# Reading a nanobody interface, change by change

The starting design is a 125-residue nanobody that rests its CDR2 and CDR3 loops against a polymerase beta nucleotidyltransferase domain-containing protein from unclassified Bacteroidota.

Starting design: QVQLVESGGGSVQAGGSLRLSCAASGNIGSVKAYGWFRQGPGKEREGVASIISIVDVTYYTDSVKGRFTISQDNAKNTIYLQMNSLKPEDTAMYFCAGAERIPADMLSVDGYDYWGRGTQVTVSS

Target: MEKRIFKKINTMNQEDENLDTIRMAASLSLPNIGIILFGSRAGNNARSYSDYDLLIVVKDTMETTAKMRYKQLLRKILAKSGIMSDIFIESEEEIKIKSQLPGHIIKIAINEGIRI

The predicted pose of the binder on its target:
Amino acid sequence: MEKRIFKKINTMNQEDENLDTIRMAASLSLPNIGIILFGSRAGNNARSYSDYDLLIVVKDTMETTAKMRYKQLLRKILAKSGIMSDIFIESEEEIKIKSQLPGHIIKIAINEGIRI
Amino acid sequence: QVQLVESGGGSVQAGGSLRLSCAASGNIGSVKAYGWFRQGPGKEREGVASIISIVDVTYYTDSVKGRFTISQDNAKNTIYLQMNSLKPEDTAMYFCAGAERIPADMLSVDGYDYWGRGTQVTVSS
């Protein structure tokens, strides 16, 4: 069995494991999503115990009720792994509008976030 | 220090197609948006299409909707403009542009920091 070590990271750490958990959990019930991490954890901040601020990018605008059910499920799954999260869900069309609004949290997420 | 190099321009008859390419190099991780702009004879430079790099969200000026498609290939650091159903009024010098911050208007020249030298597109009747 081939033993693999992450070449970009010479050591494993909890942040990498948390990101893998986030990727798997976020994709469980929604196909073809993007995930953008923003806030203090995206900036490589020393406060690594901060919540994960997550923007989930979906192809089609979701109804409010569907967004709430997805957020509740995702938060619950992540919390079981010790991952506290703030979750935003936006379609490409919603981002198109909101990224043009001064000071909007979505514009901040796009400017300062990283895709995971 | 981002460099943008356009290619794929040329002459084509009305109704034809061209695909423009913009090769990005340098500190491209700092670029949050790319755009295609054009300047026709006697006209101001205008936005044609733009894309938010991290999410593939696109914007088009009305006159090209349904005919032009902006896209990107992150593995090749290249931005494309597929131009179909070309019209004589599409004749212009086409420029690739990049922005370090999401512009207030994705199709305004004012928001873009980096510019290529352009590639000529000529559409004959």
């Amino acid at each position: 069995m081939e033993k693999r070590i992450f070449k970009k990271i010479n050591t494993m750490n909890q942040e990498d494991e948390n990101l893998d958990t986030i990727r798997m959990a976020a994709s469980l019930s929604l196909p073809n999503i993007g995930i953008i991490l923003f806030g203090s954890r995206a900036g490589n901040n020393a406060r690594s115990y901060s919540d994960y601020d997550l923007l989930i990018v979906v192809k089609d605008t979701m109804e409010t009720t569907a967004k709430m059910r997805y957020k509740q499920l995702l938060r619950k799954i992540l919390a079981k792994s010790g991952i506290m999260s703030d979750i935003f869900i936006e379609s490409e069309e919603e981002i198109k509008i909101k990224s043009q609004l001064p000071g909007h949290i979505i514009k901040i997420a796009i400017n300062e976030g990283i895709r995971i | 220090q981002v460099q943008l190099v356009e290619s794929g321009g040329g002459s084509v008859q009305a109704g034809g197609s061209l695909r423009l390419s913009c090769a990005a190099s340098g500190n491209i991780g700092s670029v949050k948006a790319y755009g295609w702009f054009r300047q026709g004879p006697g006209k101001e430079r205008e936005g044609v299409a733009s894309i938010i790099s991290i999410v593939d969200v696109t914007y088009y000026t009305d006159s090209v909707k349904g005919r032009f498609t902006i896209s990107q290939d992150n593995a090749k650091n290249t931005i494309y403009l597929q131009m179909n159903s070309l019209k004589p009024e599409d004749t212009a010098m086409y420029f690739c542009a990049g922005a370090e911050r999401i512009p207030a208007d994705m199709l305004s020249v004012d928001g873009y920091d980096y510019w290529g030298r352009g590639t000529q597109v000529t559409v004959s009747s």

Residues are numbered sequentially along each chain, without an antibody numbering scheme. In CDR2, the binder's Ile54 and Val55 lie on a hydrophobic patch around target Ile36 and Ile110, while its Val57, Thr58 and Tyr59 follow the target helix running through Glu92 to Gln100. In CDR3, Arg101 and Ile102 meet the target's helical residues between Lys107 and Glu112.

All structures and binding effects here are computed rather than measured. Each round alters the template, meaning the best design so far, and is compared with it.

## Round 1

Q: In what direction, if any, would threonine in place of Ile52 and arginine in place of Ile54 move binding?

A: Sharply downward, by prediction. In the template, Ile54 nestles against target Ile36, Ile110, Ile114 and Arg115, while Ile52 only grazes the target. The variant has no reliable pose. A charge in that hydrophobic patch is a plausible cause, though either change could contribute. Neither is kept.

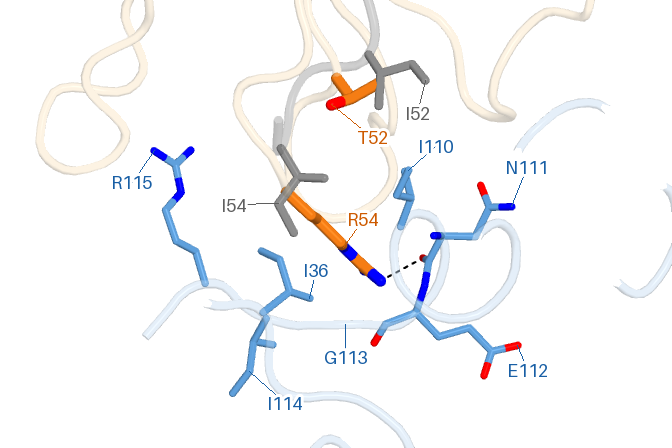
Arginine in place of Ile54 and threonine in place of Ile52 near target Ile36, Ile110 and Arg115, with old side chains gray, new ones orange and target residues blue. The close-ups each come from a single predicted structure, whose polar contacts are dashed; a bond that most other predictions lack is treated as absent in the text.

## Round 2

Q: Are threonine in place of Ile28 and serine in place of Met106 neutral as far as binding goes?

A: No, the pair is predicted to be detrimental, and the template stands. Ile28, in CDR1, has no lasting contact, and Met106, in CDR3, merely brushes target Gln100. The variant cannot be placed with confidence, and these sparse contacts do not explain why.

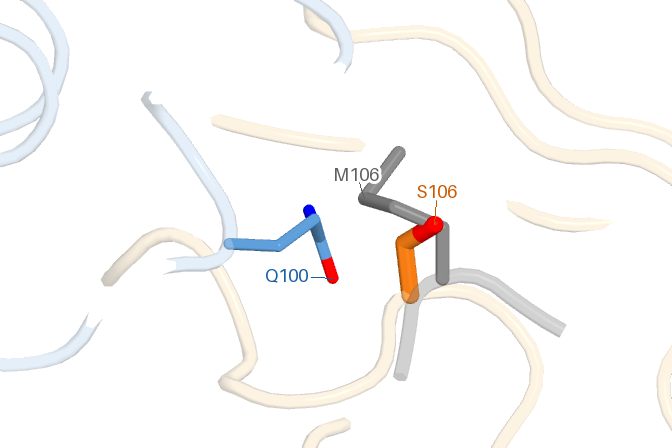
Serine in place of Met106, shown with target Gln100.

## Round 3

Q: How does binding shift, if at all, with tryptophan in place of Thr58 and glutamate in place of Tyr59?

A: Predicted binding shifts downward, so both changes are dropped. Thr58 hydrogen-bonds through its backbone to target Lys96. Tyr59 lies against target Lys96 and Gln100 and hydrogen-bonds to Ser99 and the Lys96 backbone. Glutamate probably cannot cover the helix as the ring does, but the variant's position is uncertain.

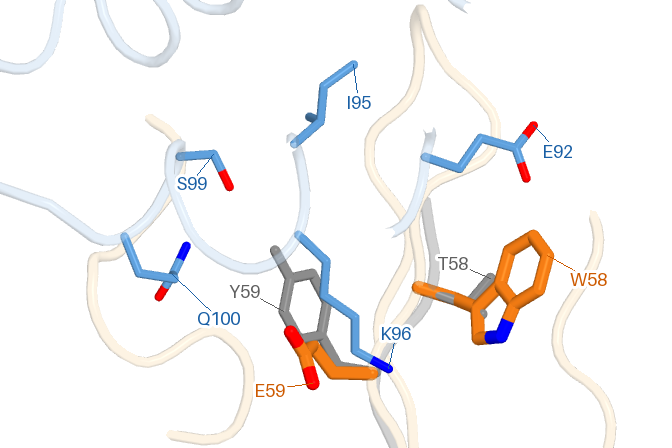
Glutamate in place of Tyr59 and tryptophan in place of Thr58, laid onto the template's pose beside target Lys96, Ser99 and Gln100.

## Round 4

Q: What verdict would you give glutamine in place of Arg101 with tyrosine in place of Ile102?

A: Unfavourable; modelled binding goes down. Arg101 forms a salt bridge with target Glu112, and Ile102 fits against target Lys107, Ile110 and Asn111. Glutamine gives up the charge, and tyrosine may be too bulky. No dependable pose emerges, and the template stays.

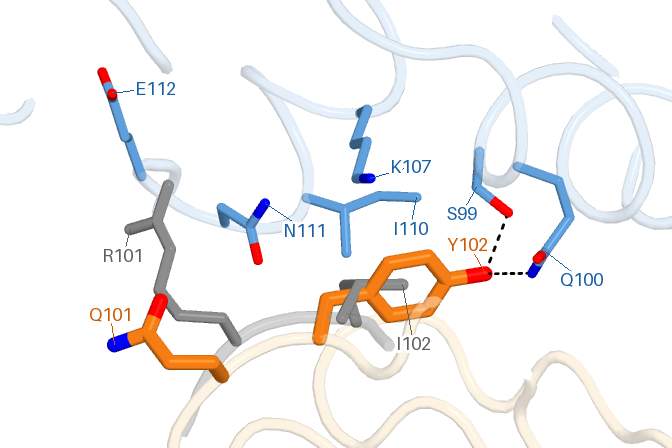
Tyrosine in place of Ile102 and glutamine in place of Arg101, with target Lys107, Ile110, Asn111 and Glu112.

## Round 5

Q: Do threonine in place of the binder's Val57 and phenylalanine in place of Tyr59 make the association less stable?

A: Yes, it is predicted to be less stable, and the pair is discarded. Val57 rests on target Glu92, Ile95 and Lys96. Threonine adds a hydroxyl there, while phenylalanine removes the one Tyr59 uses for hydrogen bonding. Shapes hardly differ, so polarity may matter, although the variant's contacts are unresolved.

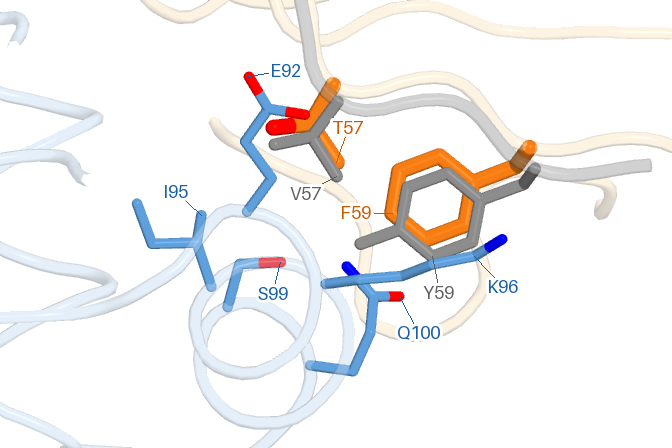
Phenylalanine in place of Tyr59 and threonine in place of binder Val57, with target Glu92, Ile95, Lys96 and Ser99.

## Round 6

Q: True or false: with threonine in place of Val57 and proline in place of Ile102, the binder holds the target less tightly.

A: True, it is expected to bind less tightly, and the template remains. The Ile102 backbone hydrogen-bonds to target Asn111. Proline lacks an amide hydrogen and constrains the loop, which could disturb that bond. With no trustworthy pose, and threonine again at 57, the cause stays open.

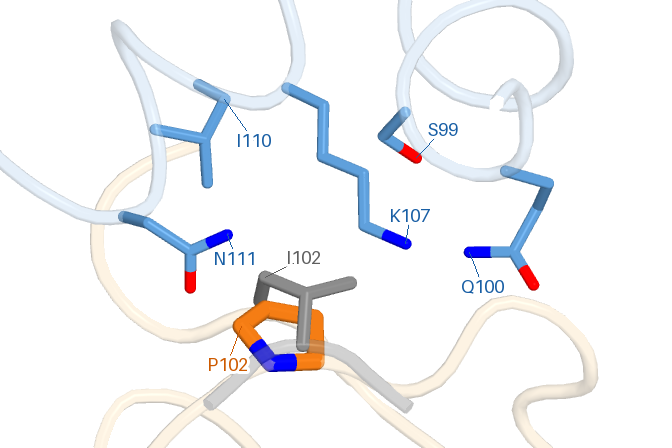
Proline in place of Ile102, laid onto the template's pose near target Lys107, Ile110 and Asn111.

## Round 7

Q: In what direction, if any, would asparagine in place of Val55 and glutamate in place of Asp105 move binding?

A: Far downward in the prediction, so neither is retained. Val55 touches target Ile36 and Ile110, whereas Asp105 scarcely reaches target Gln100. A polar amide probably suits those isoleucines poorly, but there is no convincing pose to confirm it.

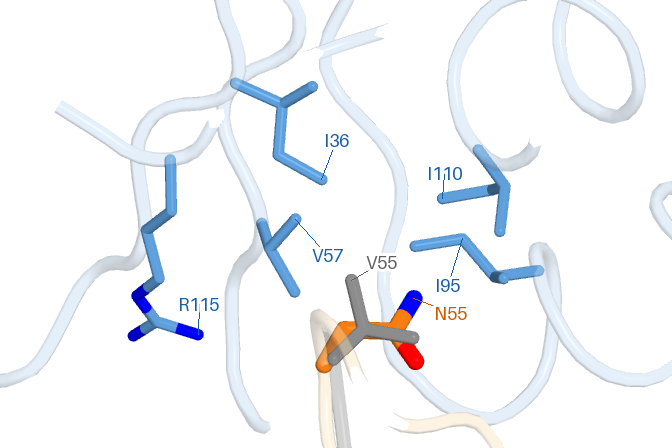
Asparagine in place of Val55, laid onto the template's pose by target Ile36, Ile95 and Ile110.

## Round 8

Q: Are tyrosine in place of Ile54 and histidine in place of Tyr59 neutral for binding?

A: No, they are computed to be strongly detrimental and are set aside. Tyrosine may crowd the patch that Ile54 fills beside target Ile36, and histidine may fall short of Tyr59's hydrogen bond to target Ser99. The variant has no clear placement, so both ideas are inferences.

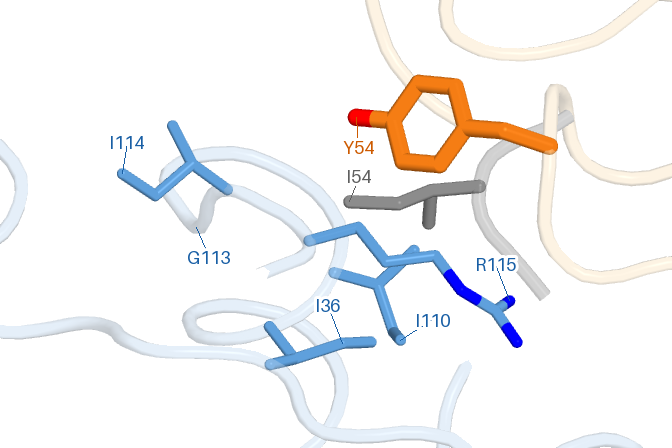
Tyrosine in place of Ile54, laid onto the template's pose among target Ile36, Ile110, Ile114 and Arg115.

## Round 9

Q: How does binding shift, if at all, with glycine in place of Ile54 and phenylalanine in place of Ile102?

A: It is predicted to shift downward, leaving the template unchanged. Both isoleucines lean on target Ile110. Glycine removes one side chain, and phenylalanine turns the other into a rigid ring. Lost packing or crowding could be responsible, but the variant's pose is too uncertain to say.

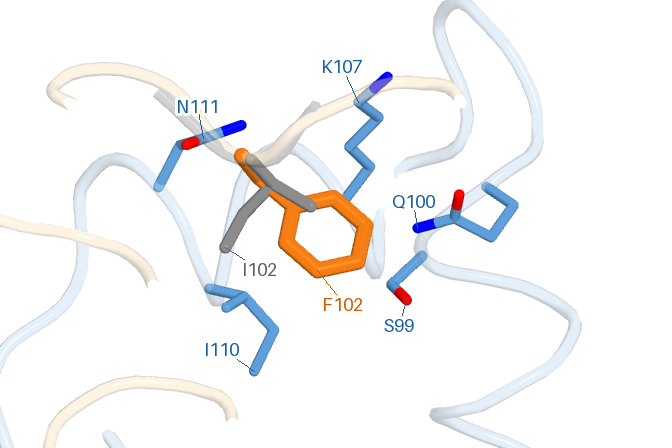
Phenylalanine in place of Ile102, laid onto the template's pose near target Lys107, Ile110 and Asn111.

## Round 10

Q: What verdict would you give methionine in place of Ile102 with aspartate in place of Ala104?

A: Very favourable; predicted binding rises greatly, and this becomes the template. Ala104 only skims target Gln100 and Lys107, but Asp104 forms a salt bridge with that lysine. Met102 still lies against target Lys107 and Ile110 and keeps the backbone bond to Asn111, though it no longer packs there.

Elsewhere, binder Lys32 gains packing and a hydrogen bond with target Asn111, and binder Ile52 takes over from Val55 against target Ile110. The salt bridge is an appealing explanation, but neither change is tested alone.

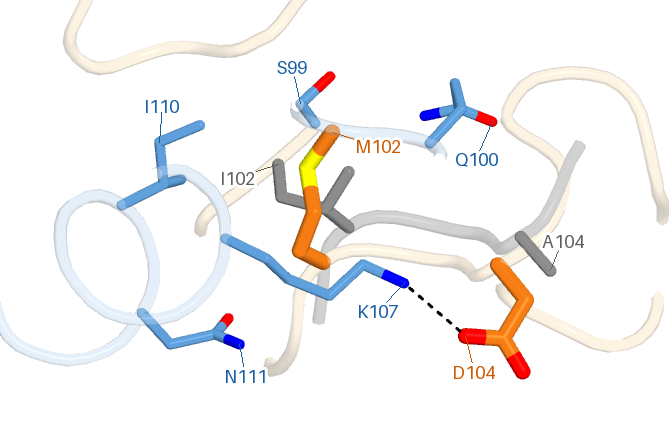
Methionine in place of Ile102 and aspartate in place of Ala104, with target Gln100, Lys107, Ile110 and Asn111.

## Round 11

Q: Do alanine in place of Ile54 and isoleucine in place of Val55 make the association less stable?

A: Yes, much less stable as modelled, so both are dropped. Ala54 keeps the backbone bond to target Arg115 but loses the packing against Ile36, Ile110, Ile114 and Arg115. Ile55 retains target Ile36 and also reaches the target's Val57 and Ile95, which apparently cannot make up for the vacated patch.

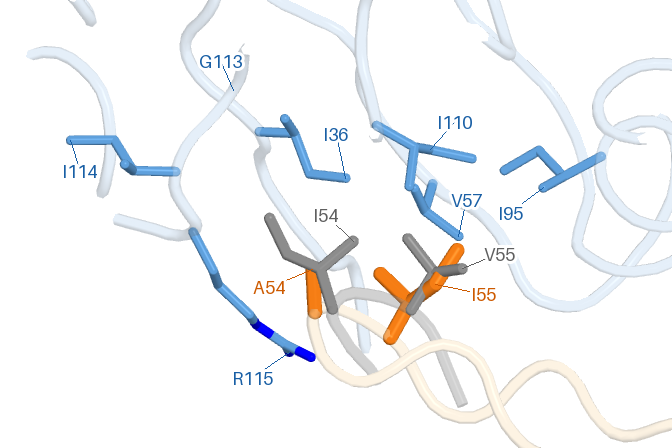
Alanine in place of Ile54 and isoleucine in place of Val55, with target Ile36, Val57, Ile95, Ile110 and Arg115.

## Round 12

Q: True or false: with glycine in place of both Lys32 and Asp105, the variant binds less tightly than the template.

A: True, by prediction, and the template stays. Gly32 loses the lysine's packing and hydrogen bond with target Asn111, while position 105 remains marginal. Binder Val55 displaces Ile52 as a partner of target Ile110, and Met102 reaches target Ser99. The lost CDR1 contact or looser loops might explain the decline.

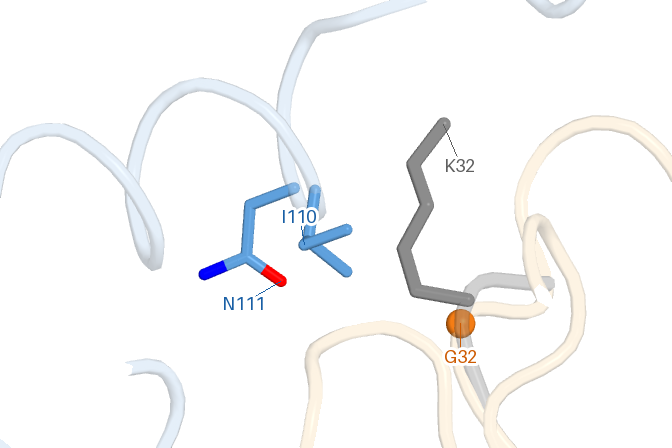
Glycine in place of Lys32, with target Ile110 and Asn111.

## Round 13

Q: In what direction, if any, would glutamine in place of Tyr59 and phenylalanine in place of Asp104 move binding?

A: Steeply downward, as computed; neither is carried forward. The changes remove both the ring lying on target Lys96 and Gln100 and the charge paired with target Lys107. No credible pose remains, perhaps because both loops lose a foothold at once.

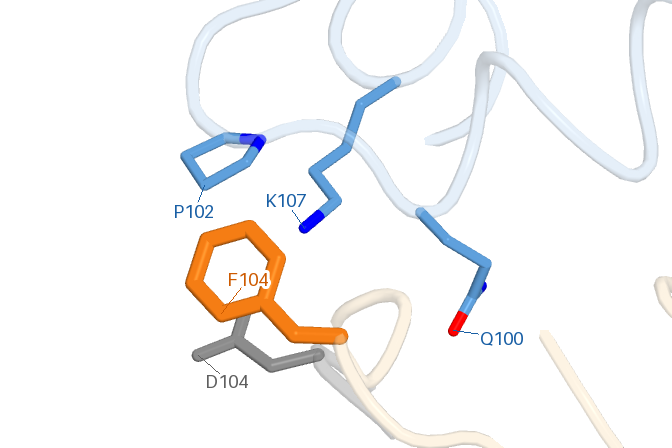
Phenylalanine in place of Asp104, laid onto the template's pose near target Gln100, Pro102 and Lys107.

## Round 14

Q: Are leucine in place of Ile54 and isoleucine in place of the binder's Val57 neutral for binding?

A: Yes, roughly neutral in the prediction, so the template is kept. Leu54 preserves the isoleucine's contacts and adds target Gly113, while Ile57 meets target Glu92, Ile95 and Lys96 as valine does. Binder Val55 regains target Ile110, and the Met106 backbone bonds to target Gln100. Similar aliphatic side chains seem tolerated, and added contacts need not bring a gain.

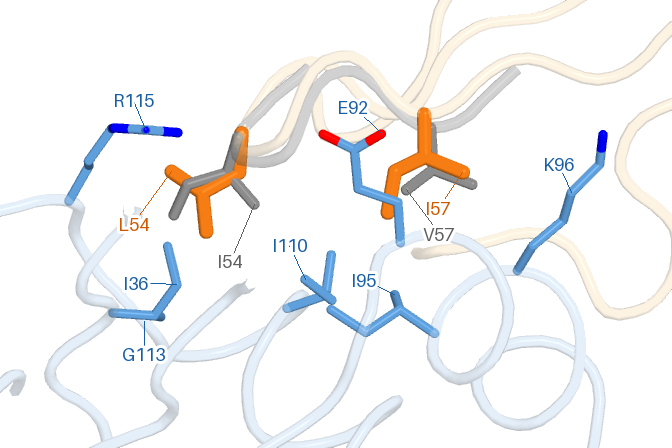
Leucine in place of Ile54 and isoleucine in place of binder Val57, with target Ile36, Ile95, Lys96, Ile110 and Gly113.

## Round 15

Q: How does binding shift, if at all, with valine in place of Met102 and serine in place of the binder's Asp110?

A: Predicted binding shifts upward, and both changes enter the template. Val102 trades packing on target Ile110 for Asn111 and hydrogen-bonds through its backbone to Lys107 as well as Asn111. The Met106 backbone gains a bond to target Gln100, although Lys32 loses its bond to target Asn111 and Val55 leaves target Ile36.

Compact valine may let CDR3 settle closer. Binder position 110 has no persistent contact before or after, but an indirect contribution from serine remains possible.

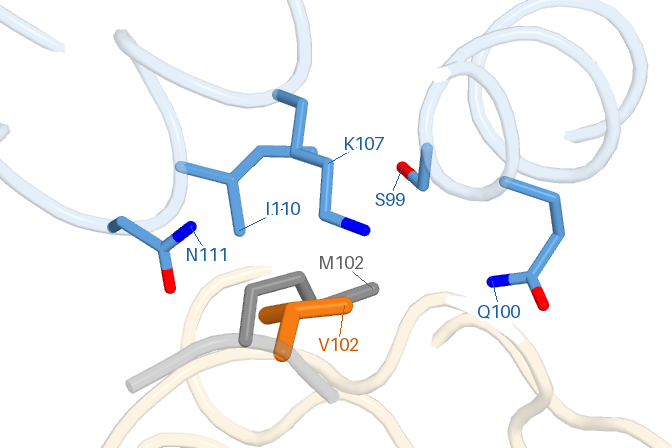
Valine in place of Met102, with target Lys107, Ile110 and Asn111.

## Round 16

Q: What verdict would you give isoleucine in place of Val102 with serine in place of Pro103?

A: Unfavourable; expected binding falls, and the template holds. Ile102 reaches target Ser99 and Ile110 but loses the packing on Asn111, and neither changed position keeps its backbone bond to target Lys107. Binder Ile54 also slips off target Ile114 and Arg115. Valine and proline together may hold a loop shape that suits this helix.

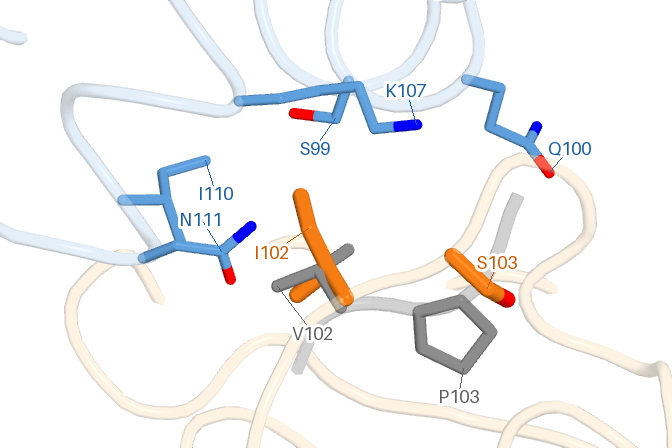
Isoleucine in place of Val102 and serine in place of Pro103, with target Ser99, Lys107, Ile110 and Asn111.

## Round 17

Q: Do asparagine in place of Tyr59 and threonine in place of Asp104 make the association less stable?

A: Yes, far less stable by prediction, and the pair is discarded. The binder adopts a different pose. Asn59 hydrogen-bonds to target Lys76, where Tyr59 lies on Lys96 and Gln100 in the template, and Thr104 meets target Arg69 and Tyr70, with the Lys107 salt bridge gone. This suggests that the ring, the charge or both help fix the binder's position.

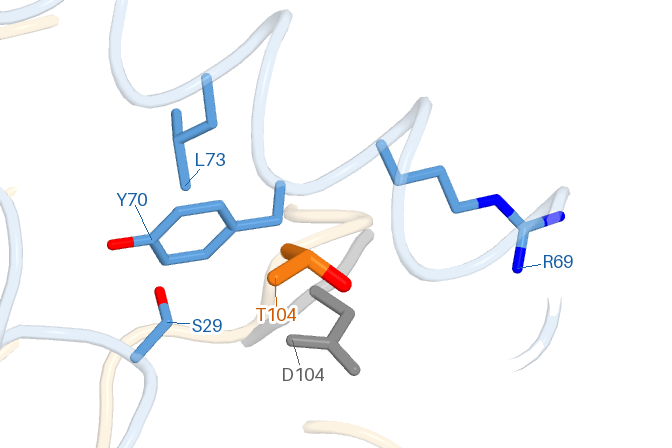
Threonine in place of Asp104, with the old binder laid onto the new pose near target Ser29, Arg69, Tyr70 and Leu73.

## The best design

The best design comes from round 15: QVQLVESGGGSVQAGGSLRLSCAASGNIGSVKAYGWFRQGPGKEREGVASIISIVDVTYYTDSVKGRFTISQDNAKNTIYLQMNSLKPEDTAMYFCAGAERVPDDMLSVSGYDYWGRGTQVTVSS

It carries valine in place of Ile102, aspartate in place of Ala104 and serine in place of Asp110. It is predicted to bind far better than the starting design, with moderate confidence in the modelled interface.

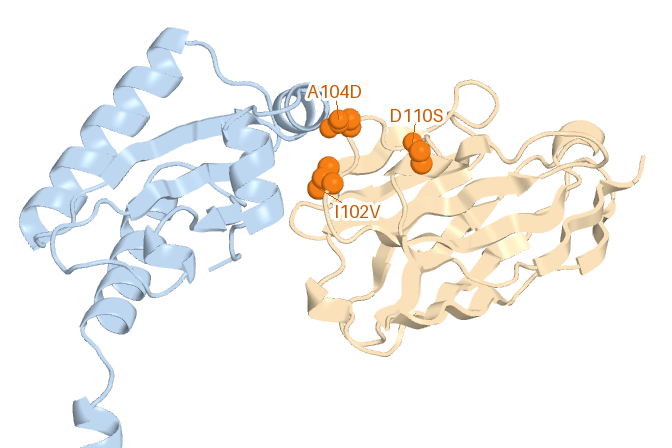
The whole final complex, with the target pale blue, the binder pale orange and the side chains that differ from the start as orange spheres.

## What this target wants

Because the changes come in pairs, preferences at single positions are inferences. In CDR2, the predictions favour isoleucine or leucine at 54 for the patch around target Ile36 and Ile110, and a nonpolar neighbour such as valine at 55. Along the target's Lys96 helix, they favour valine or isoleucine at binder position 57 and tyrosine at 59. Every variant that replaces this tyrosine fares worse.

In CDR3, they favour compact valine at 102 and proline at 103, both bonding through the backbone to target Lys107, with aspartate at 104 to pair with that lysine's charge. Binder Arg101 still rests on target Asn111, although its starting salt bridge is absent from the final model.

The predictions argue against tiny, charged or aromatic residues at 54, polar ones at 55 and 57, aromatic rings or proline at 102, and giving up the negative charge at 104.